Q: The only tryptophan in this target, a bacterial DUF497 protein, sits in a helix at the site a nanobody is meant to recognize. These are the sequences.

Target: MLFLYHLDVEFEFDPQKNETNKEKHSIDFETVKKLWAGFSVEFAVEHPIENRFAIIGKIEGKFYTAIYTLREERIRIISCRRSRTKEIKLYEKNFQKTKNT

Starting nanobody: QVQLVESGGGLVQAGGSLRLSCAASGSISEKLIMGWYRQAPGKERELVAAIFLFGSTAYADSVKGRFTISRDNAKNTVYLQMNSLKPEDTAVYYCNFLVKTETGGRVTLRSYWGKGTPVTVSS

Here is the predicted structure of the unmutated complex.
Amino acid sequence: MLFLYHLDVEFEFDPQKNETNKEKHSIDFETVKKLWAGFSVEFAVEHPIENRFAIIGKIEGKFYTAIYTLREERIRIISCRRSRTKEIKLYEKNFQKTKNT
Amino acid sequence: QVQLVESGGGLVQAGGSLRLSCAASGSISEKLIMGWYRQAPGKERELVAAIFLFGSTAYADSVKGRFTISRDNAKNTVYLQMNSLKPEDTAVYYCNFLVKTETGGRVTLRSYWGKGTPVTVSS
Repeated sequence: MLFLYHLDVEFEFDPQKNETNKEKHSIDFETVKKLWAGFSVEFAVEHPIENRFAIIGKIEGKFYTAIYTLREERIRIISCRRSRTKEIKLYEKNFQKTKNT
Repeated sequence: QVQLVESGGGLVQAGGSLRLSCAASGSISEKLIMGWYRQAPGKERELVAAIFLFGSTAYADSVKGRFTISRDNAKNTVYLQMNSLKPEDTAVYYCNFLVKTETGGRVTLRSYWGKGTPVTVSS
């Protein structure tokens, strides 16, 4: 069952990067917003210029990892791809913790 | 409505320490990210430190090794321990909570900000 969601936070992204991401990874950044609506695992990612974060979650049964940064009151989506094996394992490890508590 | 209140700021000499606190009033749900930002005069607000739902943390490069973010979830409170302070750390410090609420199949993601607590580090 698909639940309706409402996100009361602003998102932004570079439209050209959105088109490139859609061509390269078959997902656009509007769809990526769904990662914040469900169970997710987040952590900091090293970047030479700015603080960046990763979010791992599921969209329509598939695992995605998005990179984002925080700009004041906005989430800036930078990229999104299918999750790698280590990222899926991290997600599942933390999901199991919520089931055991 | 949730309000965030910062405390612990003030004037301190370089090399000194301060501990900031930020407590939420009211009832809040799952806190995805709790963080500290700062803004110096004439500059953009920048992330200082964040702590995520499952305990991972992030720090600005300029504060790594000197600042430590921590939290007390039972008190809806986040802390910033600031050691080895430098004049460059002078700013107004703001806390921020990114909160997810699920009600009746609807997910709401809301960002709450404190009013800020000034920190001045003198040489």

What should I know going in?

A: Every structure and binding effect here is computed, a judgment drawn from a model's assessment of the interface, with nothing measured. Numbering runs sequentially along each chain, without an antibody scheme. The binder's CDR3 pairs backbone to backbone with the target around H6 to V9 and reaches that tryptophan, W36, while CDR2 lies across target F39 to F43 and F53. Changes always name binder residues, and each round is compared with the incumbent, the best design so far.

Q: What does A58->Y do in CDR2?

A: The design is predicted to bind much more tightly and becomes the incumbent. Alanine touches only target F53, whereas tyrosine also reaches N51, plausibly because its broad ring covers more surface. Nearby, binder S56 moves its hydrogen bond from the backbone of target E42 to that of A44, and binder W113 gains one to target E73.

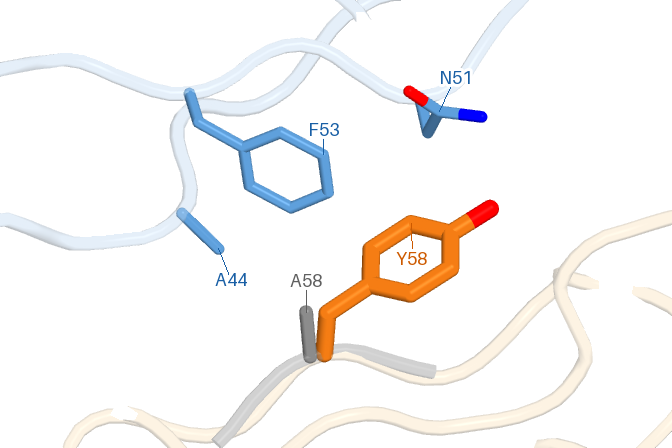
A58->Y beside target A44, N51 and F53, with the old side chain gray, the new one orange and target residues blue. In every panel, a dashed line is a polar contact in that particular model; the description keeps to bonds found in a majority of the models.

Q: How about I33->F/F52->D, in CDR1 and CDR2?

A: Predicted binding is far weaker, and the pair is dropped. Binder I33 rests against target L70, and binder F52 against target E42 and F53; afterward, the complex cannot be placed reliably. Phenylalanine might crowd L70, or aspartate might repel E42, but neither change is isolated.

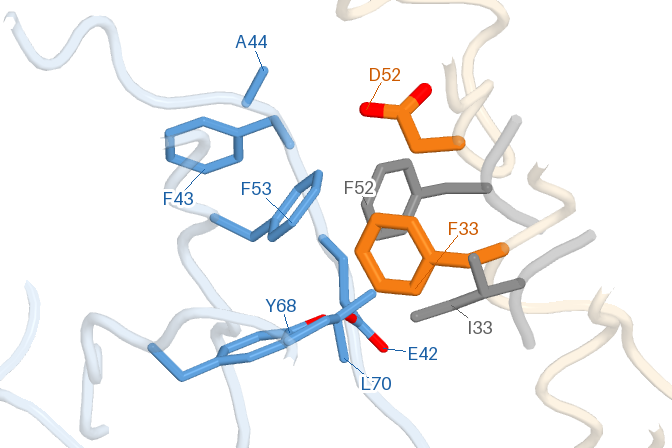
I33->F/F52->D with target E42, F53 and L70.

Q: And V107->I in CDR3?

A: Predicted binding hardly moves, so valine stays. Isoleucine keeps the contact with target A37, adds F3 and Y5, and forms backbone hydrogen bonds with L4 and H6. Extra contacts do not necessarily bring a gain.

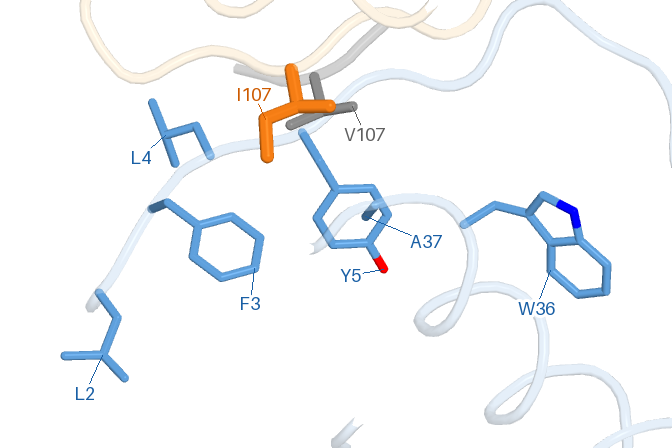
V107->I with target F3, Y5 and A37.

Q: What happens with L109->R, also in CDR3?

A: This variant is predicted to bind much more weakly and is set aside. Leucine nestles among target V9, F11 and W36. Arginine forms a salt bridge with target E42 but loses F11, and binder I33 leaves target L70. The salt bridge probably cannot repay the cost of putting a charge in a hydrophobic patch.

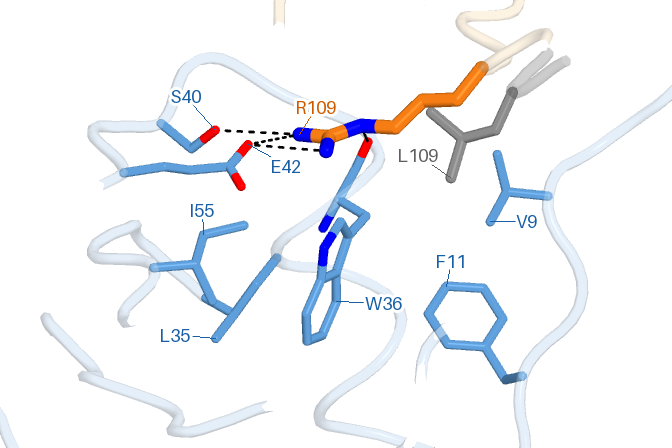
L109->R with target V9, F11, W36 and E42.

Q: What comes of Y58->S?

A: The prediction is weaker binding, so tyrosine remains. Serine touches target F53 but misses N51, as alanine does. A hydroxyl alone apparently cannot stand in for the ring.

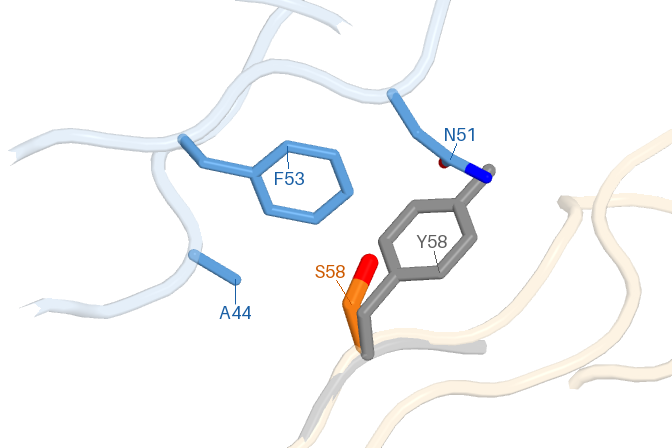
Y58->S with target N51 and F53.

Q: How does K100->M fare in CDR3?

A: It is expected to bind far more weakly, and lysine stays. Lysine donates a hydrogen bond to the backbone of target G38. Methionine has similar reach but no donor, and the model finds no dependable arrangement of the complex. Losing the polar tip may be the reason.

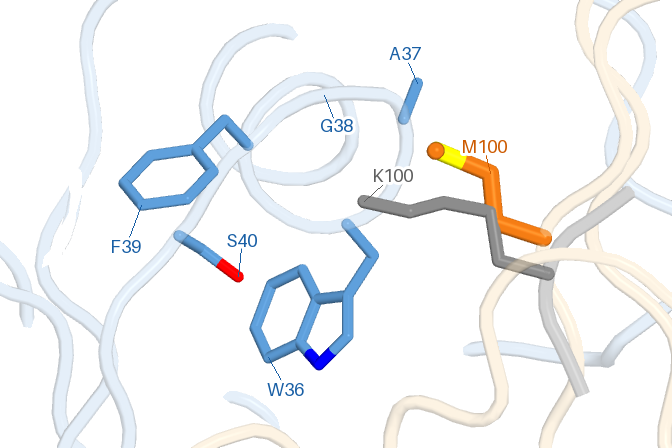
K100->M with target W36, G38 and S40.

Q: What about F54->E in CDR2?

A: Binding is predicted to weaken, and the change is discarded. Phenylalanine lies against target F39, V41, N94 and T98. Glutamate keeps only V41 of these, while touching target E42 and hydrogen bonding to its backbone. Binder S56 also switches from target A44 back to E42. Placing an acid beside another acid could be the cost.

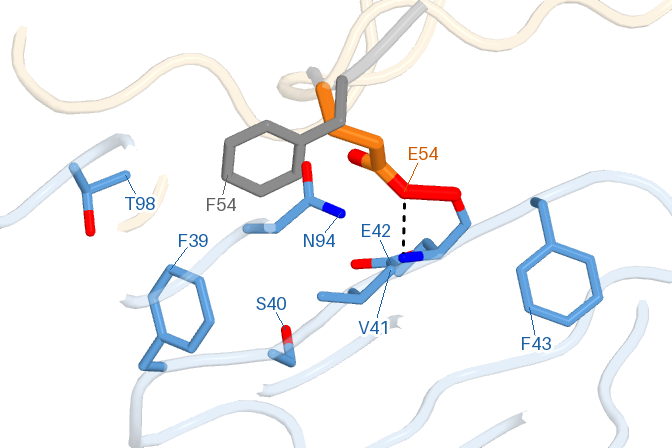
F54->E with target F39, V41, E42, N94 and T98.

Q: And F52->R/K100->W together?

A: Much weaker binding is predicted, so neither is kept. With no trustworthy model of the complex, the new contacts are unknown. The pair removes both the ring against target E42 and F53 and the lysine that bonds to target G38, and the blame cannot be divided.

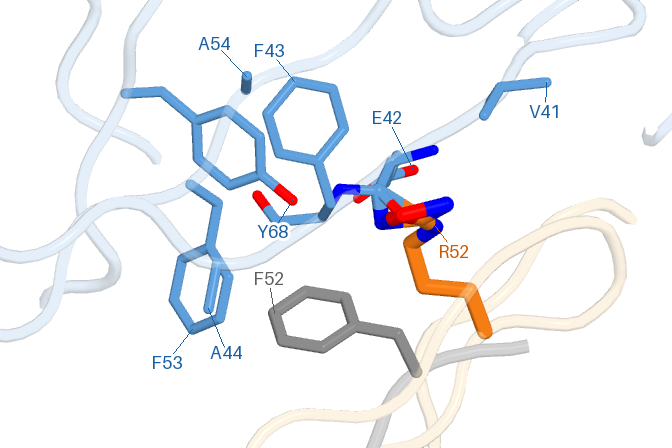
F52->R with target E42, F43, A44 and F53.

Q: What does F54->N give?

A: It is predicted to bind about as tightly as the incumbent, which stands. Asparagine gives up the ring's contacts and hydrogen bonds to the backbone of target E42, while binder L109 gains a backbone bond with target D8. So the ring is replaceable. Glutamate bonds to E42 too, suggesting that its charge, more than the missing ring, is its drawback.

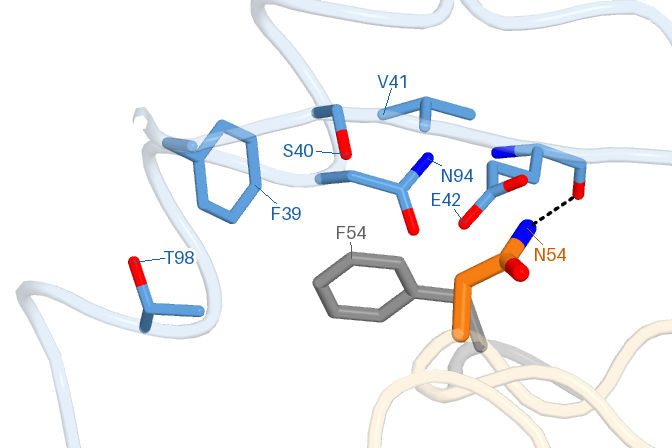
F54->N with target F39, V41 and E42.

Q: How does L32->H/F54->L turn out?

A: The pair is expected to bind more weakly and is not adopted. In CDR1, L32 only grazes target W36 and E42, and histidine makes no lasting contact. Leucine at 54 keeps target V41 and N94 but loses F39 and T98, without asparagine's hydrogen bond. Binder I33 also leaves target L70, and binder W113 loses its bond to target E73. Either change could be responsible.

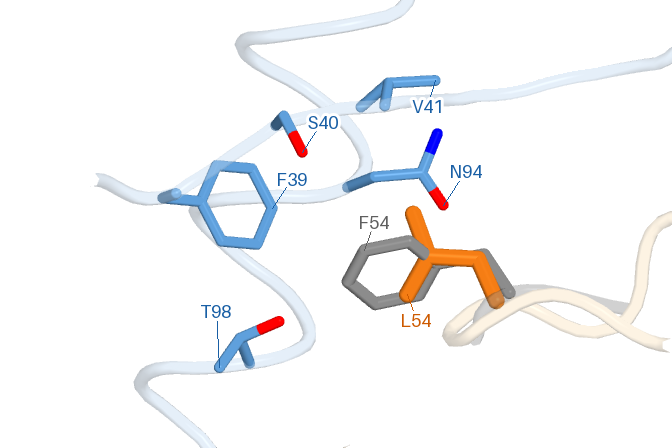
F54->L with target F39, V41, N94 and T98.

Q: What about L53->R/K100->R, in CDR2 and CDR3?

A: Tighter binding is predicted, and both enter the incumbent. Binder L53 has no consistent contact, and arginine there just brushes target F39 and T98. R100 keeps lysine's bond to target G38, adds bonds to the W36 backbone and to S40, and touches A37, as suits a broad tip rich in donors. Binder V107 and L109 also gain backbone bonds with target L4, H6 and D8. R100 makes the more visible contacts, but the credit belongs to the pair.

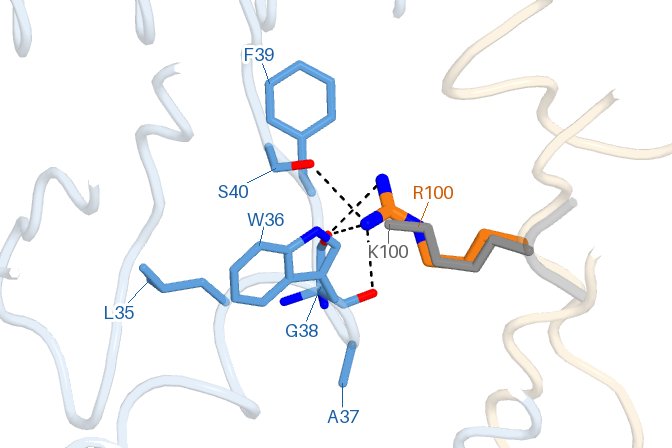
K100->R with target W36, A37, G38 and S40.

Q: And S111->F in CDR3?

A: The design is predicted to bind more tightly, making it the new incumbent. Serine scarcely reaches target V9, while phenylalanine settles against V9, E73 and I75, likely covering hydrophobic surface that serine leaves open. The binder's framework Y37 now meets target E72, though binder R100 slips off target A37.

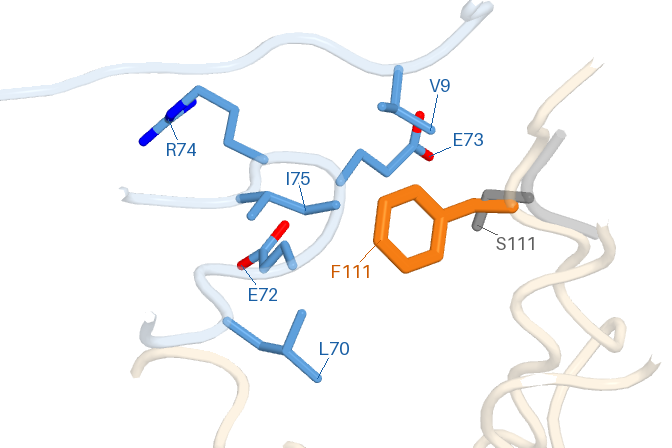
S111->F with target V9, E72, E73 and I75.

Q: What is the effect of S56->F/R100->L?

A: Predicted binding weakens, so the incumbent holds. In CDR2, phenylalanine keeps serine's contact with target F43 and adds L90, but cannot make its bond to the A44 backbone. Leucine at 100 touches target A37 and forfeits the bonds to W36, G38 and S40. Both trade hydrogen bonds for nonpolar contact, and their separate effects are unknown.

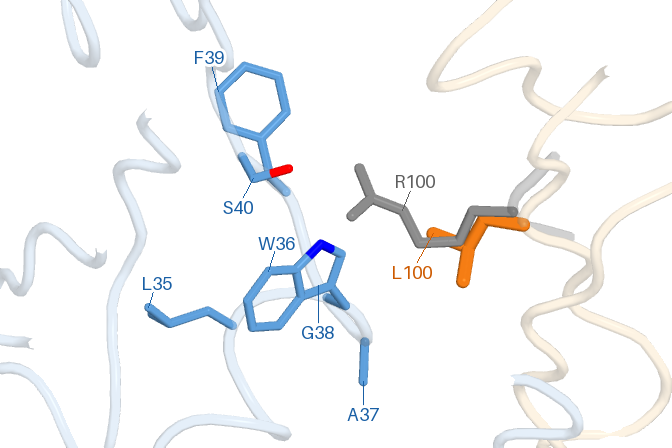
R100->L with target W36, A37, G38 and S40.

Q: How about Y58->Q?

A: It is predicted to bind far more weakly and is left behind. Glutamine touches target A44 and F53 but loses N51. Elsewhere, binder K64 loses its salt bridge with target E46, and binder I33 and Y37 part from target L70 and E72. Of the residues tried here, only tyrosine spans N51 and F53, which may help seat the whole binder.

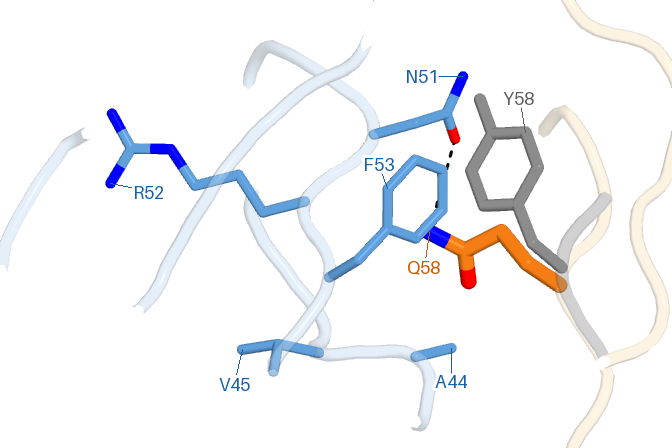
Y58->Q with target A44, N51 and F53.

Q: What does F111->L do?

A: The model predicts much weaker binding, and phenylalanine stays. Leucine still meets target V9 and E73 but falls short of I75, and binder Y37 loses target E72. Being hydrophobic seems insufficient here without the ring's reach.

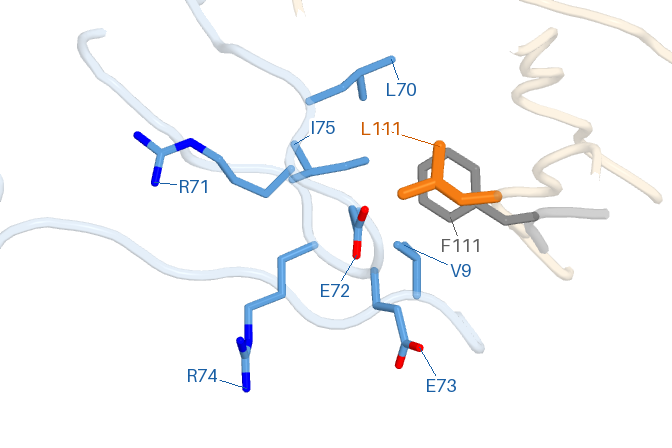
F111->L with target V9, E72, E73 and I75.

Q: And R100->N?

A: Predicted binding is essentially unchanged, and arginine is retained. Asparagine makes no persistent target contact, so the bonds to target W36, G38 and S40 vanish. Binder R53 now bonds to the backbone of target S40, which may compensate, and binder F111 reaches target L70. Arginine's bonds are therefore dispensable in this setting. The contacts do not fully explain why asparagine is tolerated, though it shares a polar tip with lysine and arginine.

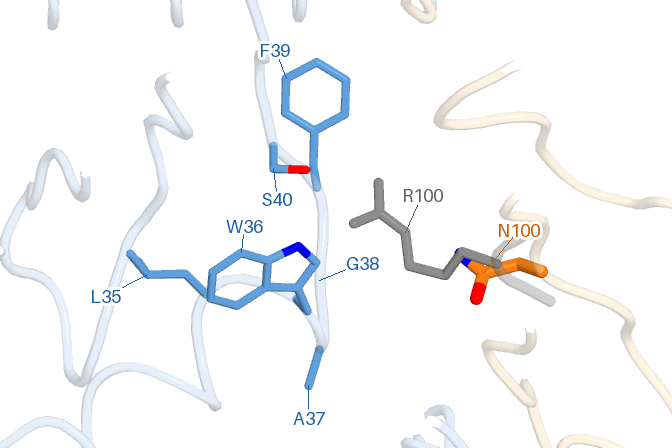
R100->N with target W36, G38 and S40.

Q: Which design comes out best overall?

A: The one carrying L53->R/A58->Y/K100->R/S111->F. It is predicted to bind much more tightly than the start, and its interface is modelled with confidence.

Final nanobody: QVQLVESGGGLVQAGGSLRLSCAASGSISEKLIMGWYRQAPGKERELVAAIFRFGSTYYADSVKGRFTISRDNAKNTVYLQMNSLKPEDTAVYYCNFLVRTETGGRVTLRFYWGKGTPVTVSS

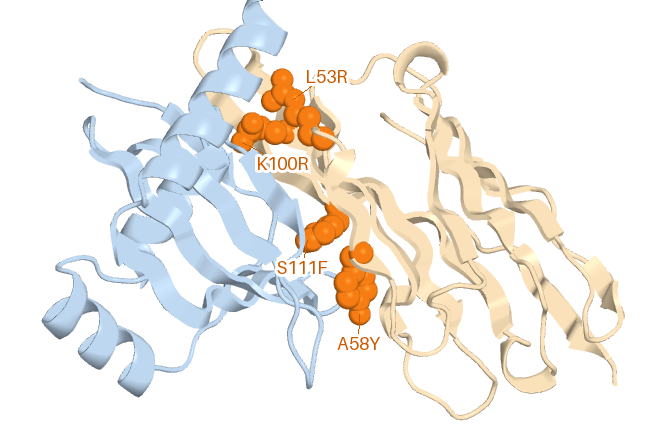
The whole final complex, with the target pale blue, the binder pale orange and side chains that differ from the start as orange spheres.

Q: What does this target want from a binder?

A: The predictions favor aromatic rings at two binder positions: tyrosine at 58, across target N51 and F53, and phenylalanine at 111, against target V9, E73 and I75. They also favor leucine at 109 beside target V9 and W36, within a CDR3 stretch that pairs with the target's backbone from L4 to D8.

Binder position 100 appears to suit a polar side chain, with arginine and asparagine comparable alongside R53. Position 107 accepts valine or isoleucine, and 54 accepts phenylalanine or asparagine. Binder I33, F52 and S56 are sensible to keep, though they are changed only in pairs.

The predictions disfavor nonaromatic replacements at 58 and 111, arginine in the hydrophobic patch at 109, glutamate at 54 beside target E42, and methionine at 100, a caution that may extend to other hydrophobic residues there.